# Tuning a minibinder against an Aspergillus TIM barrel domain protein

The surface this binder covers is a stretch of beta strands set with aromatic side chains, bordered by a helix that carries a tryptophan and by several charged residues. It belongs to a xylose isomerase-like TIM barrel domain-containing protein from Aspergillus, and the sequence here may be a single domain of it.

Target sequence: MLPASCSPPISTDDGFIEESHRAGGPNLCGFPSVFCGTISVEECPMEDIWTIATKWDIKIITFYMGNFKPRFELSKEPTPTLRLRAPNKSKTHWLEAAREIYQRLCEDGLHIAVEILDESYDFLSNI

Starting minibinder, 65 residues: DEDDYYLPFYLFSDDSYKKKKFSPSGKFTVRITKNGVSVKVEKVDGDVEKYLDEIKRILLDILLR

Predicted structure:
Amino acid sequence: MLPASCSPPISTDDGFIEESHRAGGPNLCGFPSVFCGTISVEECPMEDIWTIATKWDIKIITFYMGNFKPRFELSKEPTPTLRLRAPNKSKTHWLEAAREIYQRLCEDGLHIAVEILDESYDFLSNI
Amino acid sequence: DEDDYYLPFYLFSDDSYKKKKFSPSGKFTVRITKNGVSVKVEKVDGDVEKYLDEIKRILLDILLR
């Protein structure tokens, strides 16, 4: 039996959210989501993204970007997203890291949402 | 869907983080077409087989509908 108010979800006015398996923003598409296309990015600041995540003690296993939309909702507007996969044990700072990474992308004119996802999330089990 | 998709990605291992600088253990590109999917190994430290589980998870993430 779970207490009704034991652990409320964390959300903020800037569209960044924290959920059990992911955190990020702004305005991430609903989860689970599906990759539905690549996005055109001339130059992505990969080293700076890695450096920011490392500063927050987040050991990125991989990251990639693309257009995503909710698997079970027929949305016509996909969300361009940078998805980082990282161990859930580092989750304490995911919101802060995601905000800083988003700010860094915006400095290059890349208005791409940032999603840090639990590396152990099993897409097959959540179909 | 339009044309082929080319999705580059980096992989990082424990060895990557020992160096305290941007030092990925591998760089790969996924090519997705209507006829199939392939993974190109651009660069990898050591044996690619140690990364196959993570490559598989990325493929599931981008291919599973």
């Amino acid at each position: 039996m779970l207490p009704a108010s034991c652990s409320p979800p964390i959300s903020t006015d800037d569209g960044f959210i924290e959920e059990s398996h992911r955190a990020g923003g702004p305005n991430l598409c609903g989860f689970p989501s599906v990759f539905c296309g690549t996005i055109s990015v001339e130059e992505c600041p990969m080293e700076d993204i890695w450096t920011i995540a490392t500063k927050w003690d987040i050991k990125i296993i991989t990251f990639y970007m693309g257009n995503f939309k909710p698997r079970f909702e027929l949305s016509k507007e996909p969300t361009p997203t940078l998805r980082l996969r990282a161990p859930n044990k580092s989750k304490t700072h995911w919101l802060e890291a995601a905000r800083e990474i988003y700010q860094r992308l915006c400095e290059d004119g890349l208005h791409i949402a940032v999603e840090i996802l639990d590396e152990s999330y099993d897409f097959l089990s959540n179909i | 869907d339009e044309d082929d998709y080319y999705l580059p990605f980096y992989l990082f291992s424990d060895d990557s983080y020992k160096k305290k600088k941007f030092s990925p253990s591998g760089k790969f590109t996924v090519r997705i077409t209507k006829n199939g999917v392939s993974v190109k190994v651009e660069k990898v430290d050591g044996d690619v087989e140690k990364y196959l589980d993570e490559i598989k998870r990325i493929l599931l993430d981008i291919l599973l509908r």

The binder's first strand runs along the target's strands, meeting target Phe35 and the segment from Ile60 to Tyr64. Binder Phe12, Tyr17 and Phe22 gather around target Trp50, while the binder's second helix reaches target Tyr64, Arg83 and Arg85.

All structures and outcomes here are computed predictions, and none has been confirmed by experiment. Each round mutates the working design, meaning the best one so far, and is judged against it.

## Round 1: Asp4Glu/Tyr6Phe/Pro8Thr

True or false: would Asp4Glu/Tyr6Phe/Pro8Thr outperform the starting design in predicted binding?

Prediction: True, it would, and it becomes the working design.

In the binder's first strand, Tyr6 only grazes target Thr38, whereas Phe6 hydrogen bonds to it through the backbone. Thr8 brushes target Phe63, Tyr64 and Met65, and loop position 4 makes no lasting contact either way. Elsewhere, binder Tyr10 gains a backbone hydrogen bond with target Phe63, Asp14 a salt bridge with target Lys59, and Ile32 contact with target Phe35, although Tyr5 loses its hydrogen bond to target Cys36. Removing proline may let the strand pair more regularly, but no single mutation can take the credit.

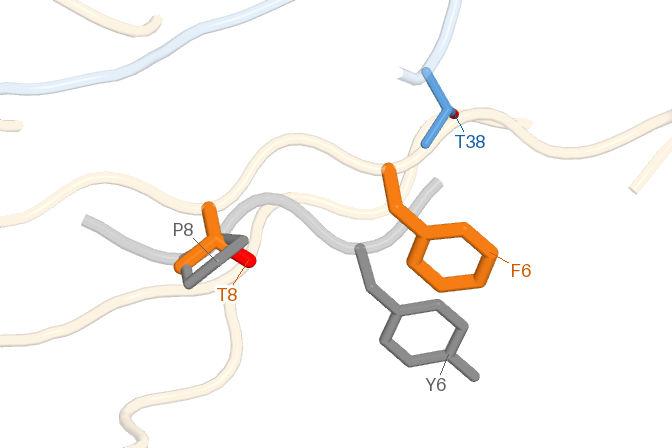
Pro8Thr and Tyr6Phe with target Thr38, showing old side chains in gray, new ones in orange and the target in blue. Here and below, any dashes link polar atoms that lie close in one sampled model; a bond that most other predictions lack is treated as absent in the text.

## Round 2: Leu7Gln

How would you evaluate Leu7Gln: a better predicted binder, a worse one, or equivalent?

Prediction: A far worse binder, so Leu7 stays.

This first-strand leucine rests against target Phe35 and Tyr64. Glutamine keeps both neighbors and adds a hydrogen bond to the backbone of target Met65, while binder Asp14 loses its salt bridge to target Lys59. The new bond probably cannot repay the cost of taking a polar amide out of water and placing it against aromatic rings.

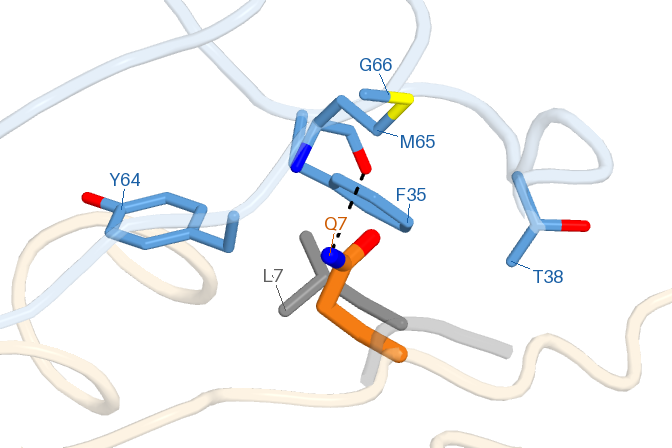
Leu7Gln with target Phe35, Tyr64 and Met65.

## Round 3: Leu7Met

Would Leu7Met help or hurt the modelled interaction?

Prediction: Neither, really, and the working design keeps leucine.

Methionine lies against the same target rings, Phe35 and Tyr64, and binder Glu54 picks up contact with target Thr62. A flexible, nonpolar side chain of similar size appears to do leucine's job.

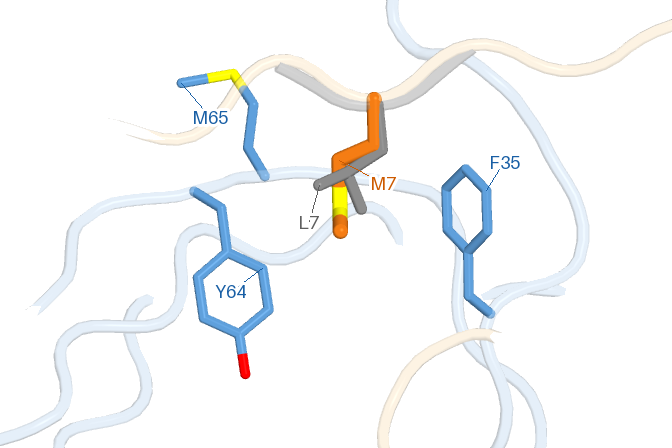
Leu7Met beside target Phe35, Tyr64 and Met65.

## Round 4: Phe9Trp/Tyr10Arg/Asp61Thr

Does Phe9Trp/Tyr10Arg/Asp61Thr damage predicted binding?

Prediction: It does; binding suffers badly, and all three mutations are dropped.

In the working design's first strand, Phe9 covers target Thr62 and Tyr64, and Tyr10 lies against target Met46 and Phe63. On the second helix, Asp61 hydrogen bonds to target Tyr64 and forms a salt bridge with target Arg83. The variant cannot be placed reliably, so its contacts are unknown. Extra bulk, a charge on a nonpolar patch and the removal of an acid could each contribute.

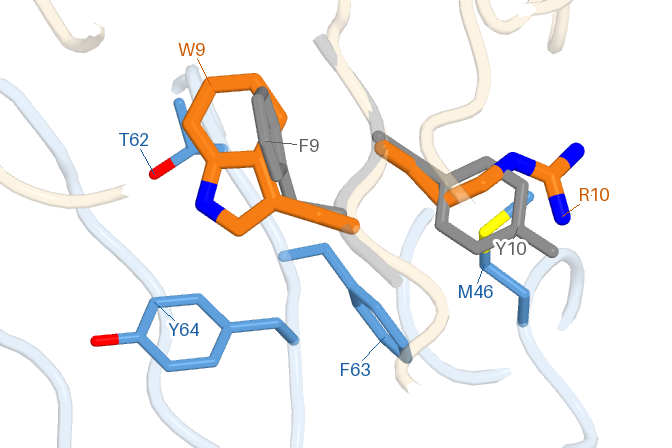
Tyr10Arg and Phe9Trp with target Met46, Thr62, Phe63 and Tyr64.

## Round 5: Leu7Phe

For predicted binding, is Leu7Phe an upgrade or a downgrade?

Prediction: A downgrade, so leucine remains.

Phenylalanine keeps leucine's contact with target Phe35 but loses Tyr64. Binder Tyr5 also comes away from target Phe35 and Cys36, and binder Ile32 from Phe35. The rigid ring seems to crowd its neighbors, suggesting that shape matters here along with hydrophobicity.

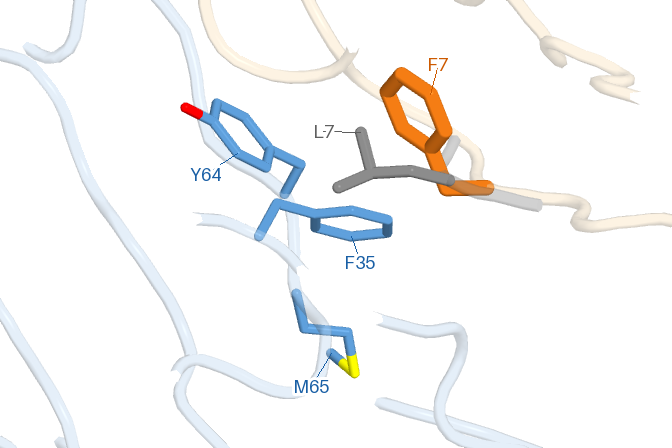
Leu7Phe beside target Phe35, Tyr64 and Met65.

## Round 6: Lys21Glu

Would you expect Lys21Glu to improve, impair or maintain binding?

Prediction: It likely maintains binding, and the working design is unchanged.

Both side chains at this binder loop position only skim target Trp50. Since reversing the charge makes little difference, the lysine probably has no important electrostatic role.

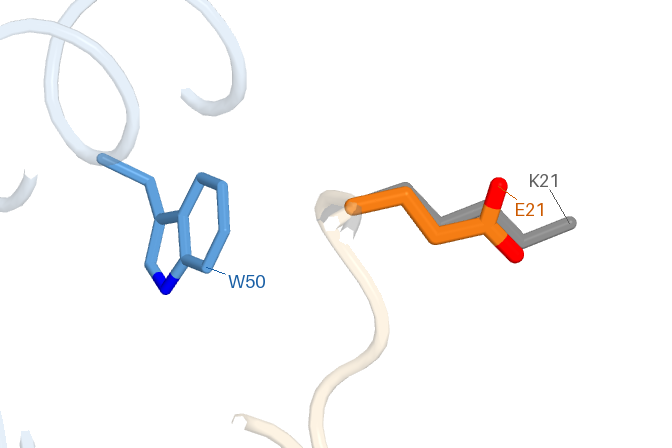
Lys21Glu near target Trp50.

## Round 7: Ile32Gln

True or false: would Ile32Gln outperform the working design in predicted binding?

Prediction: False, it would underperform by a wide margin, so Ile32 stays.

From the binder's second strand, isoleucine leans on target Phe35. With glutamine, no dependable arrangement of the complex emerges. A polar group may disrupt the nonpolar cluster around that ring, or the binder's own fold may need the strand-favoring isoleucine.

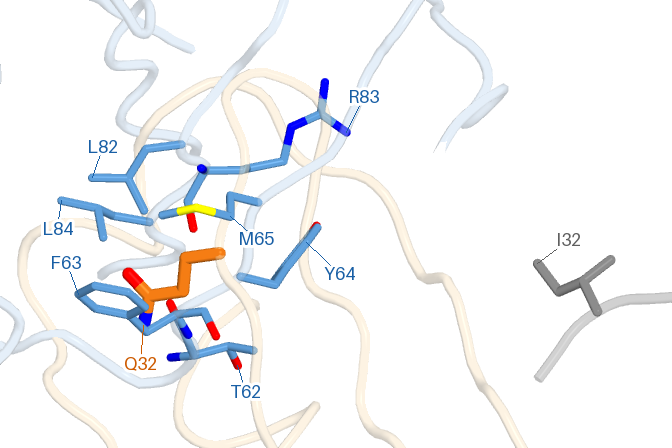
Ile32Gln, overlaid on the earlier design's pose, with target Thr62 to Met65 and Leu82 to Leu84.

## Round 8: Lys21Trp

Does Lys21Trp make a better predicted binder, a worse one, or an equivalent one?

Prediction: A much worse binder, and it is set aside.

The loop lysine hardly meets target Trp50, yet with tryptophan the whole binder's placement becomes uncertain. Losing so faint a contact does not explain the result. The bulky ring might disturb the binder aromatics already gathered around target Trp50.

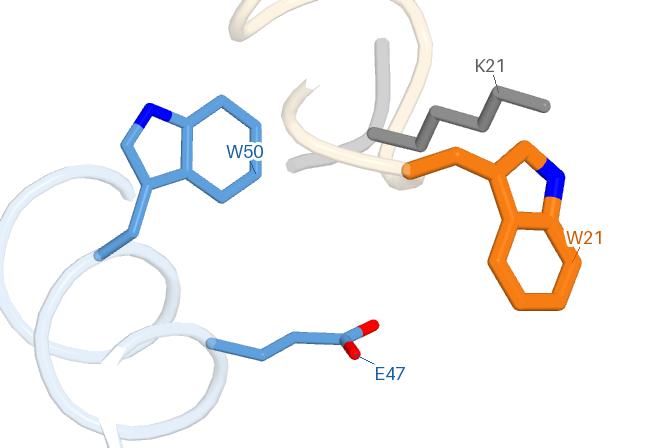
Lys21Trp, overlaid on the earlier design's pose, with target Glu47 and Trp50.

## Round 9: Ser25Phe/Val48Pro/Ile62Leu

Would Ser25Phe/Val48Pro/Ile62Leu help or hurt the modelled interaction?

Prediction: Hurt, so the combination is not carried forward.

Binder positions 25, in the second strand, and 48, in the second helix, make no lasting target contact before or after. Farther along that helix, Ile62 sits against target Phe35, whereas Leu62 only brushes Val34 and Phe35. Binder Leu60 loses target Leu124, and binder Leu64 loses target Phe123. Proline can distort a helix, but this round cannot separate the three effects.

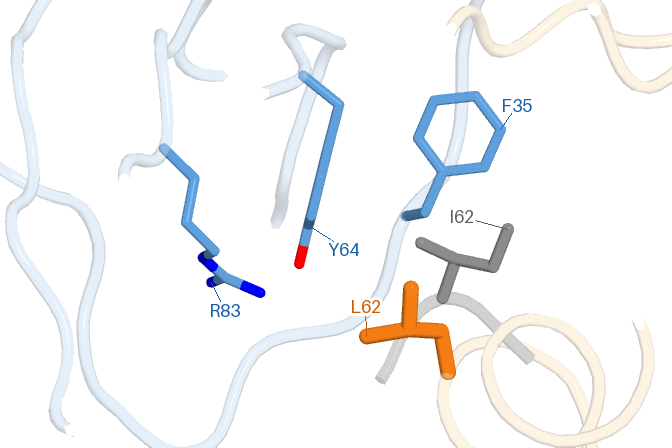
Ile62Leu with target Phe35, Tyr64 and Arg83.

## Round 10: Lys21Arg

In your assessment, does Lys21Arg damage predicted binding?

Prediction: It doesn't; binding is stable, and Lys21 is retained.

Arginine grazes target Trp50 just as lysine does. Binder Glu54 gains contact with target Thr62, while binder Asp61 loses target Phe123. This loop position appears to accept flexible side chains of either charge, though not tryptophan.

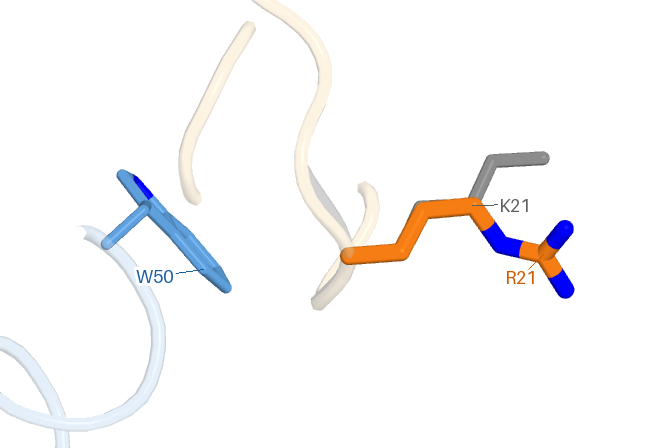
Lys21Arg near target Trp50.

## Round 11: Leu11Met/Arg57Ala/Ile62Lys

Is Leu11Met/Arg57Ala/Ile62Lys an upgrade or a downgrade for predicted binding?

Prediction: A downgrade, and the working design stands.

In the first strand, Met11 preserves leucine's contact with target Thr62. On the second helix, Ala57 gives up arginine's salt bridge to target Glu119, and Lys62 leaves target Phe35 for a faint touch on Phe123. The binder shifts, separating its Glu54 from target Ile61 and its Ile58 from target Thr62 and Tyr64. The helix mutations are plausible causes, though neither is tested alone.

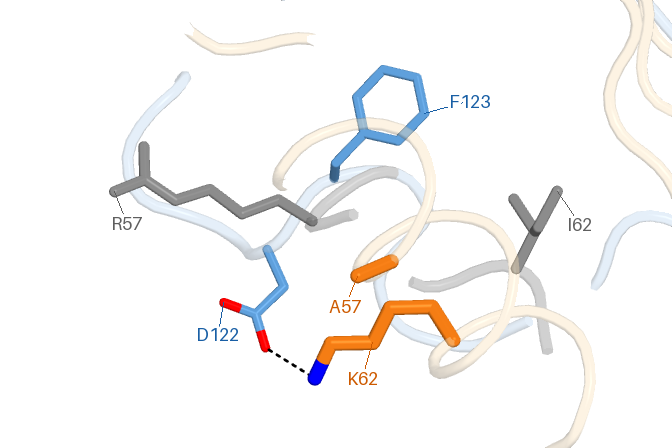
Ile62Lys and Arg57Ala with target Asp122 and Phe123, the old binder overlaid on the new pose.

## Round 12: Ile62Leu

Would you estimate that Ile62Leu alone improves, impairs or maintains binding?

Prediction: It likely improves binding, and Leu62 joins the working design.

Leucine keeps isoleucine's contact with target Phe35, and binder Arg57 now settles against target Arg85. Leucine branches farther from the backbone and generally suits helices better, which may ease the fit. The setback in round 9 therefore seems to involve Ser25Phe, Val48Pro or both.

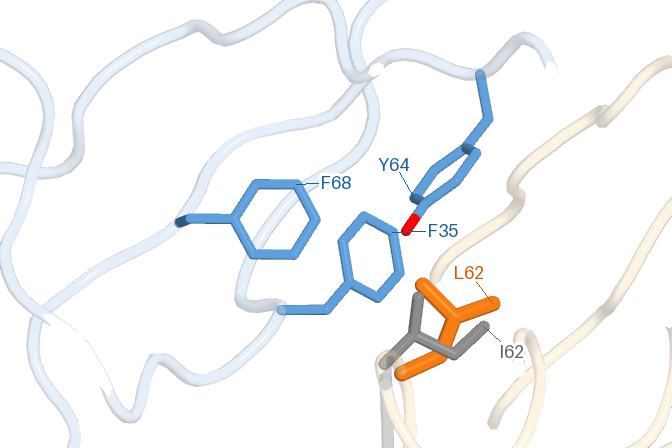
Ile62Leu with target Phe35, Tyr64 and Phe68.

## Round 13: Phe12Tyr

True or false: would Phe12Tyr beat the working design in predicted binding?

Prediction: False, it would fall far short, so Phe12 stays.

This first-strand phenylalanine nestles against target Trp50, Ile60 and Ile61. Tyrosine keeps the backbone hydrogen bond with Ile61 and meets target Trp50, Ile60 and Phe63, but the binder moves. Its Pro24 reaches target Met46, while its Glu54 loses a hydrogen bond to target Thr62 and a salt bridge to target Arg85. This largely nonpolar site probably cannot take a hydroxyl without displacing the binder.

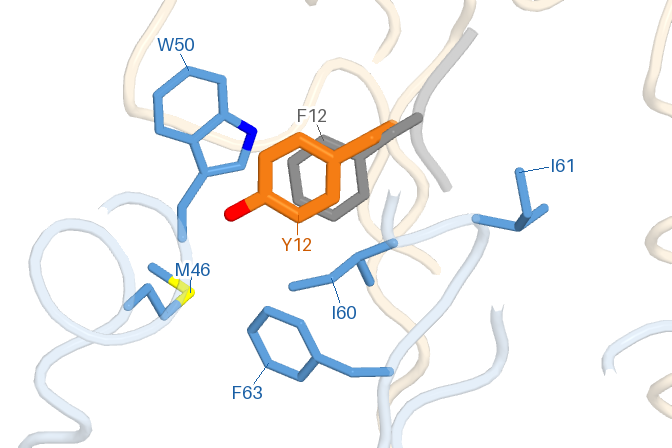
Phe12Tyr among target Met46, Trp50, Ile60, Ile61 and Phe63.

## Round 14: Leu7Lys

How does Leu7Lys rate as a predicted binder: better, worse or equivalent?

Prediction: Far worse, and leucine is kept.

Leu7 sits against target Phe35 and Tyr64, while the lysine variant finds no trustworthy position on the target. Burying a charge there is probably costly, consistent with the poor showing of glutamine and the tolerance of methionine.

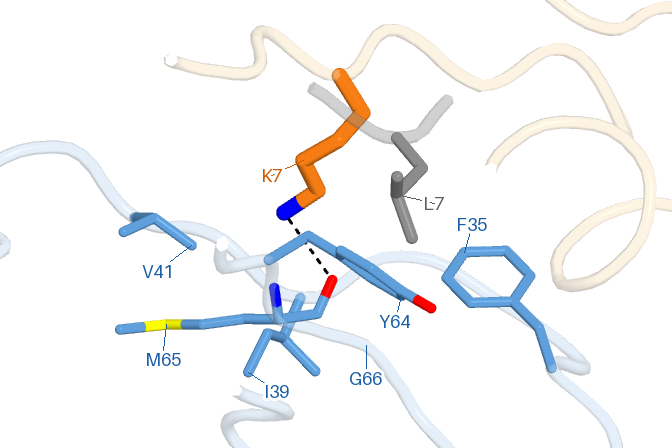
Leu7Lys with target Phe35, Val41, Tyr64 and Met65.

## Round 15: Leu11Phe

Would Leu11Phe help or hurt the computed interaction?

Prediction: Help, and Phe11 enters the working design.

Both side chains reach from the first strand to target Thr62. Elsewhere, binder Thr8 gains contact with target Val41, Ile58 meets target Arg85, and the Asp61 backbone hydrogen bonds to target Arg71. In exchange, binder Phe9 and Glu54 lose interactions with target Thr62, and binder Arg57 no longer rests on target Arg85. The broad ring may cover the target strand better, though the gain could also come from these rearrangements.

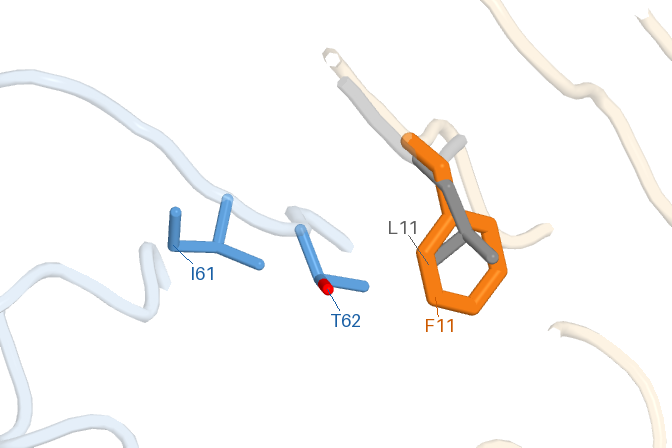
Leu11Phe beside target Ile61 and Thr62.

## Round 16: Arg65Ile

Does Arg65Ile damage predicted binding?

Prediction: It doesn't; binding holds steady, and Arg65 is retained.

Neither side chain at the binder's C-terminus keeps a contact with the target, which probably explains why so large a chemical change matters so little.

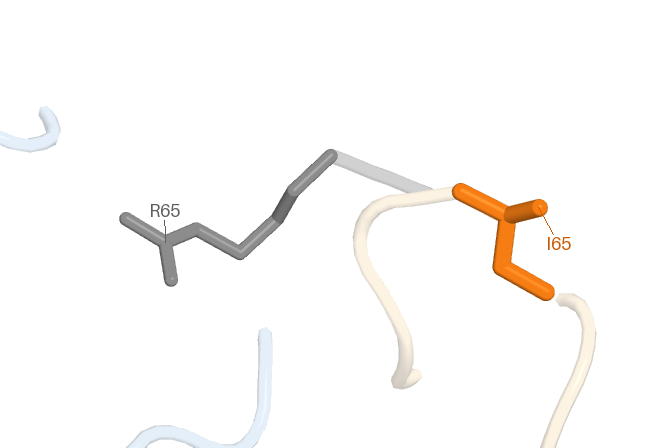
Arg65Ile, the old binder overlaid on the new pose, with no target residue near enough to draw.

## What this target wants from a binder

The best design carries Asp4Glu/Tyr6Phe/Pro8Thr/Leu11Phe/Ile62Leu. It is predicted to bind far better than the starting design, and its interface is modelled with confidence.

Final sequence: DEDEYFLTFYFFSDDSYKKKKFSPSGKFTVRITKNGVSVKVEKVDGDVEKYLDEIKRILLDLLLR

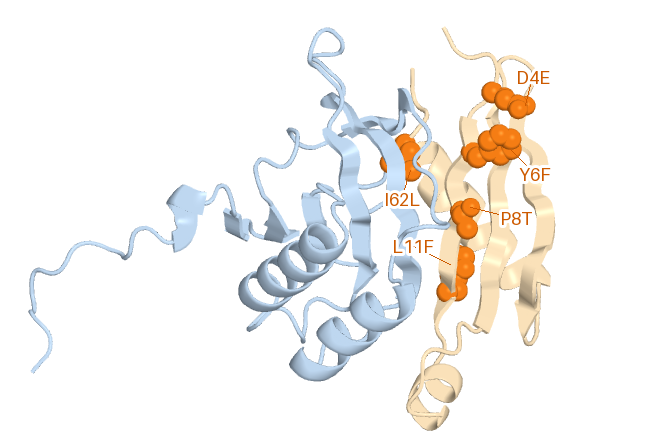
The whole final complex, with the target in pale blue, the binder in pale orange and side chains that differ from the start as orange spheres.

The predictions favor a binder strand that hydrogen bonds through its backbone, from positions 6, 10 and 12 to target Thr38, Phe63 and Ile61. Along it, phenylalanine is preferred to leucine at 11, over target Thr62. Phenylalanine is strongly preferred to tyrosine at 12, where it joins binder Tyr17 and Phe22 around target Trp50.

Around target Phe35 and Tyr64, they favor nonpolar side chains of moderate size: leucine or methionine at binder position 7, isoleucine at 32 and leucine at 62. In the final model, Leu62 rests on target Tyr64 and Phe68 and shares a backbone hydrogen bond with target Phe35. The same helix supplies Ile58 against target Tyr64, and Glu54 in a salt bridge with target Arg85.

Binder position 21 tolerates either charge, and position 65 accepts isoleucine. The predictions argue against polar, charged or aromatic replacements at 7, glutamine at 32, tryptophan at 21 and an added hydroxyl at 12.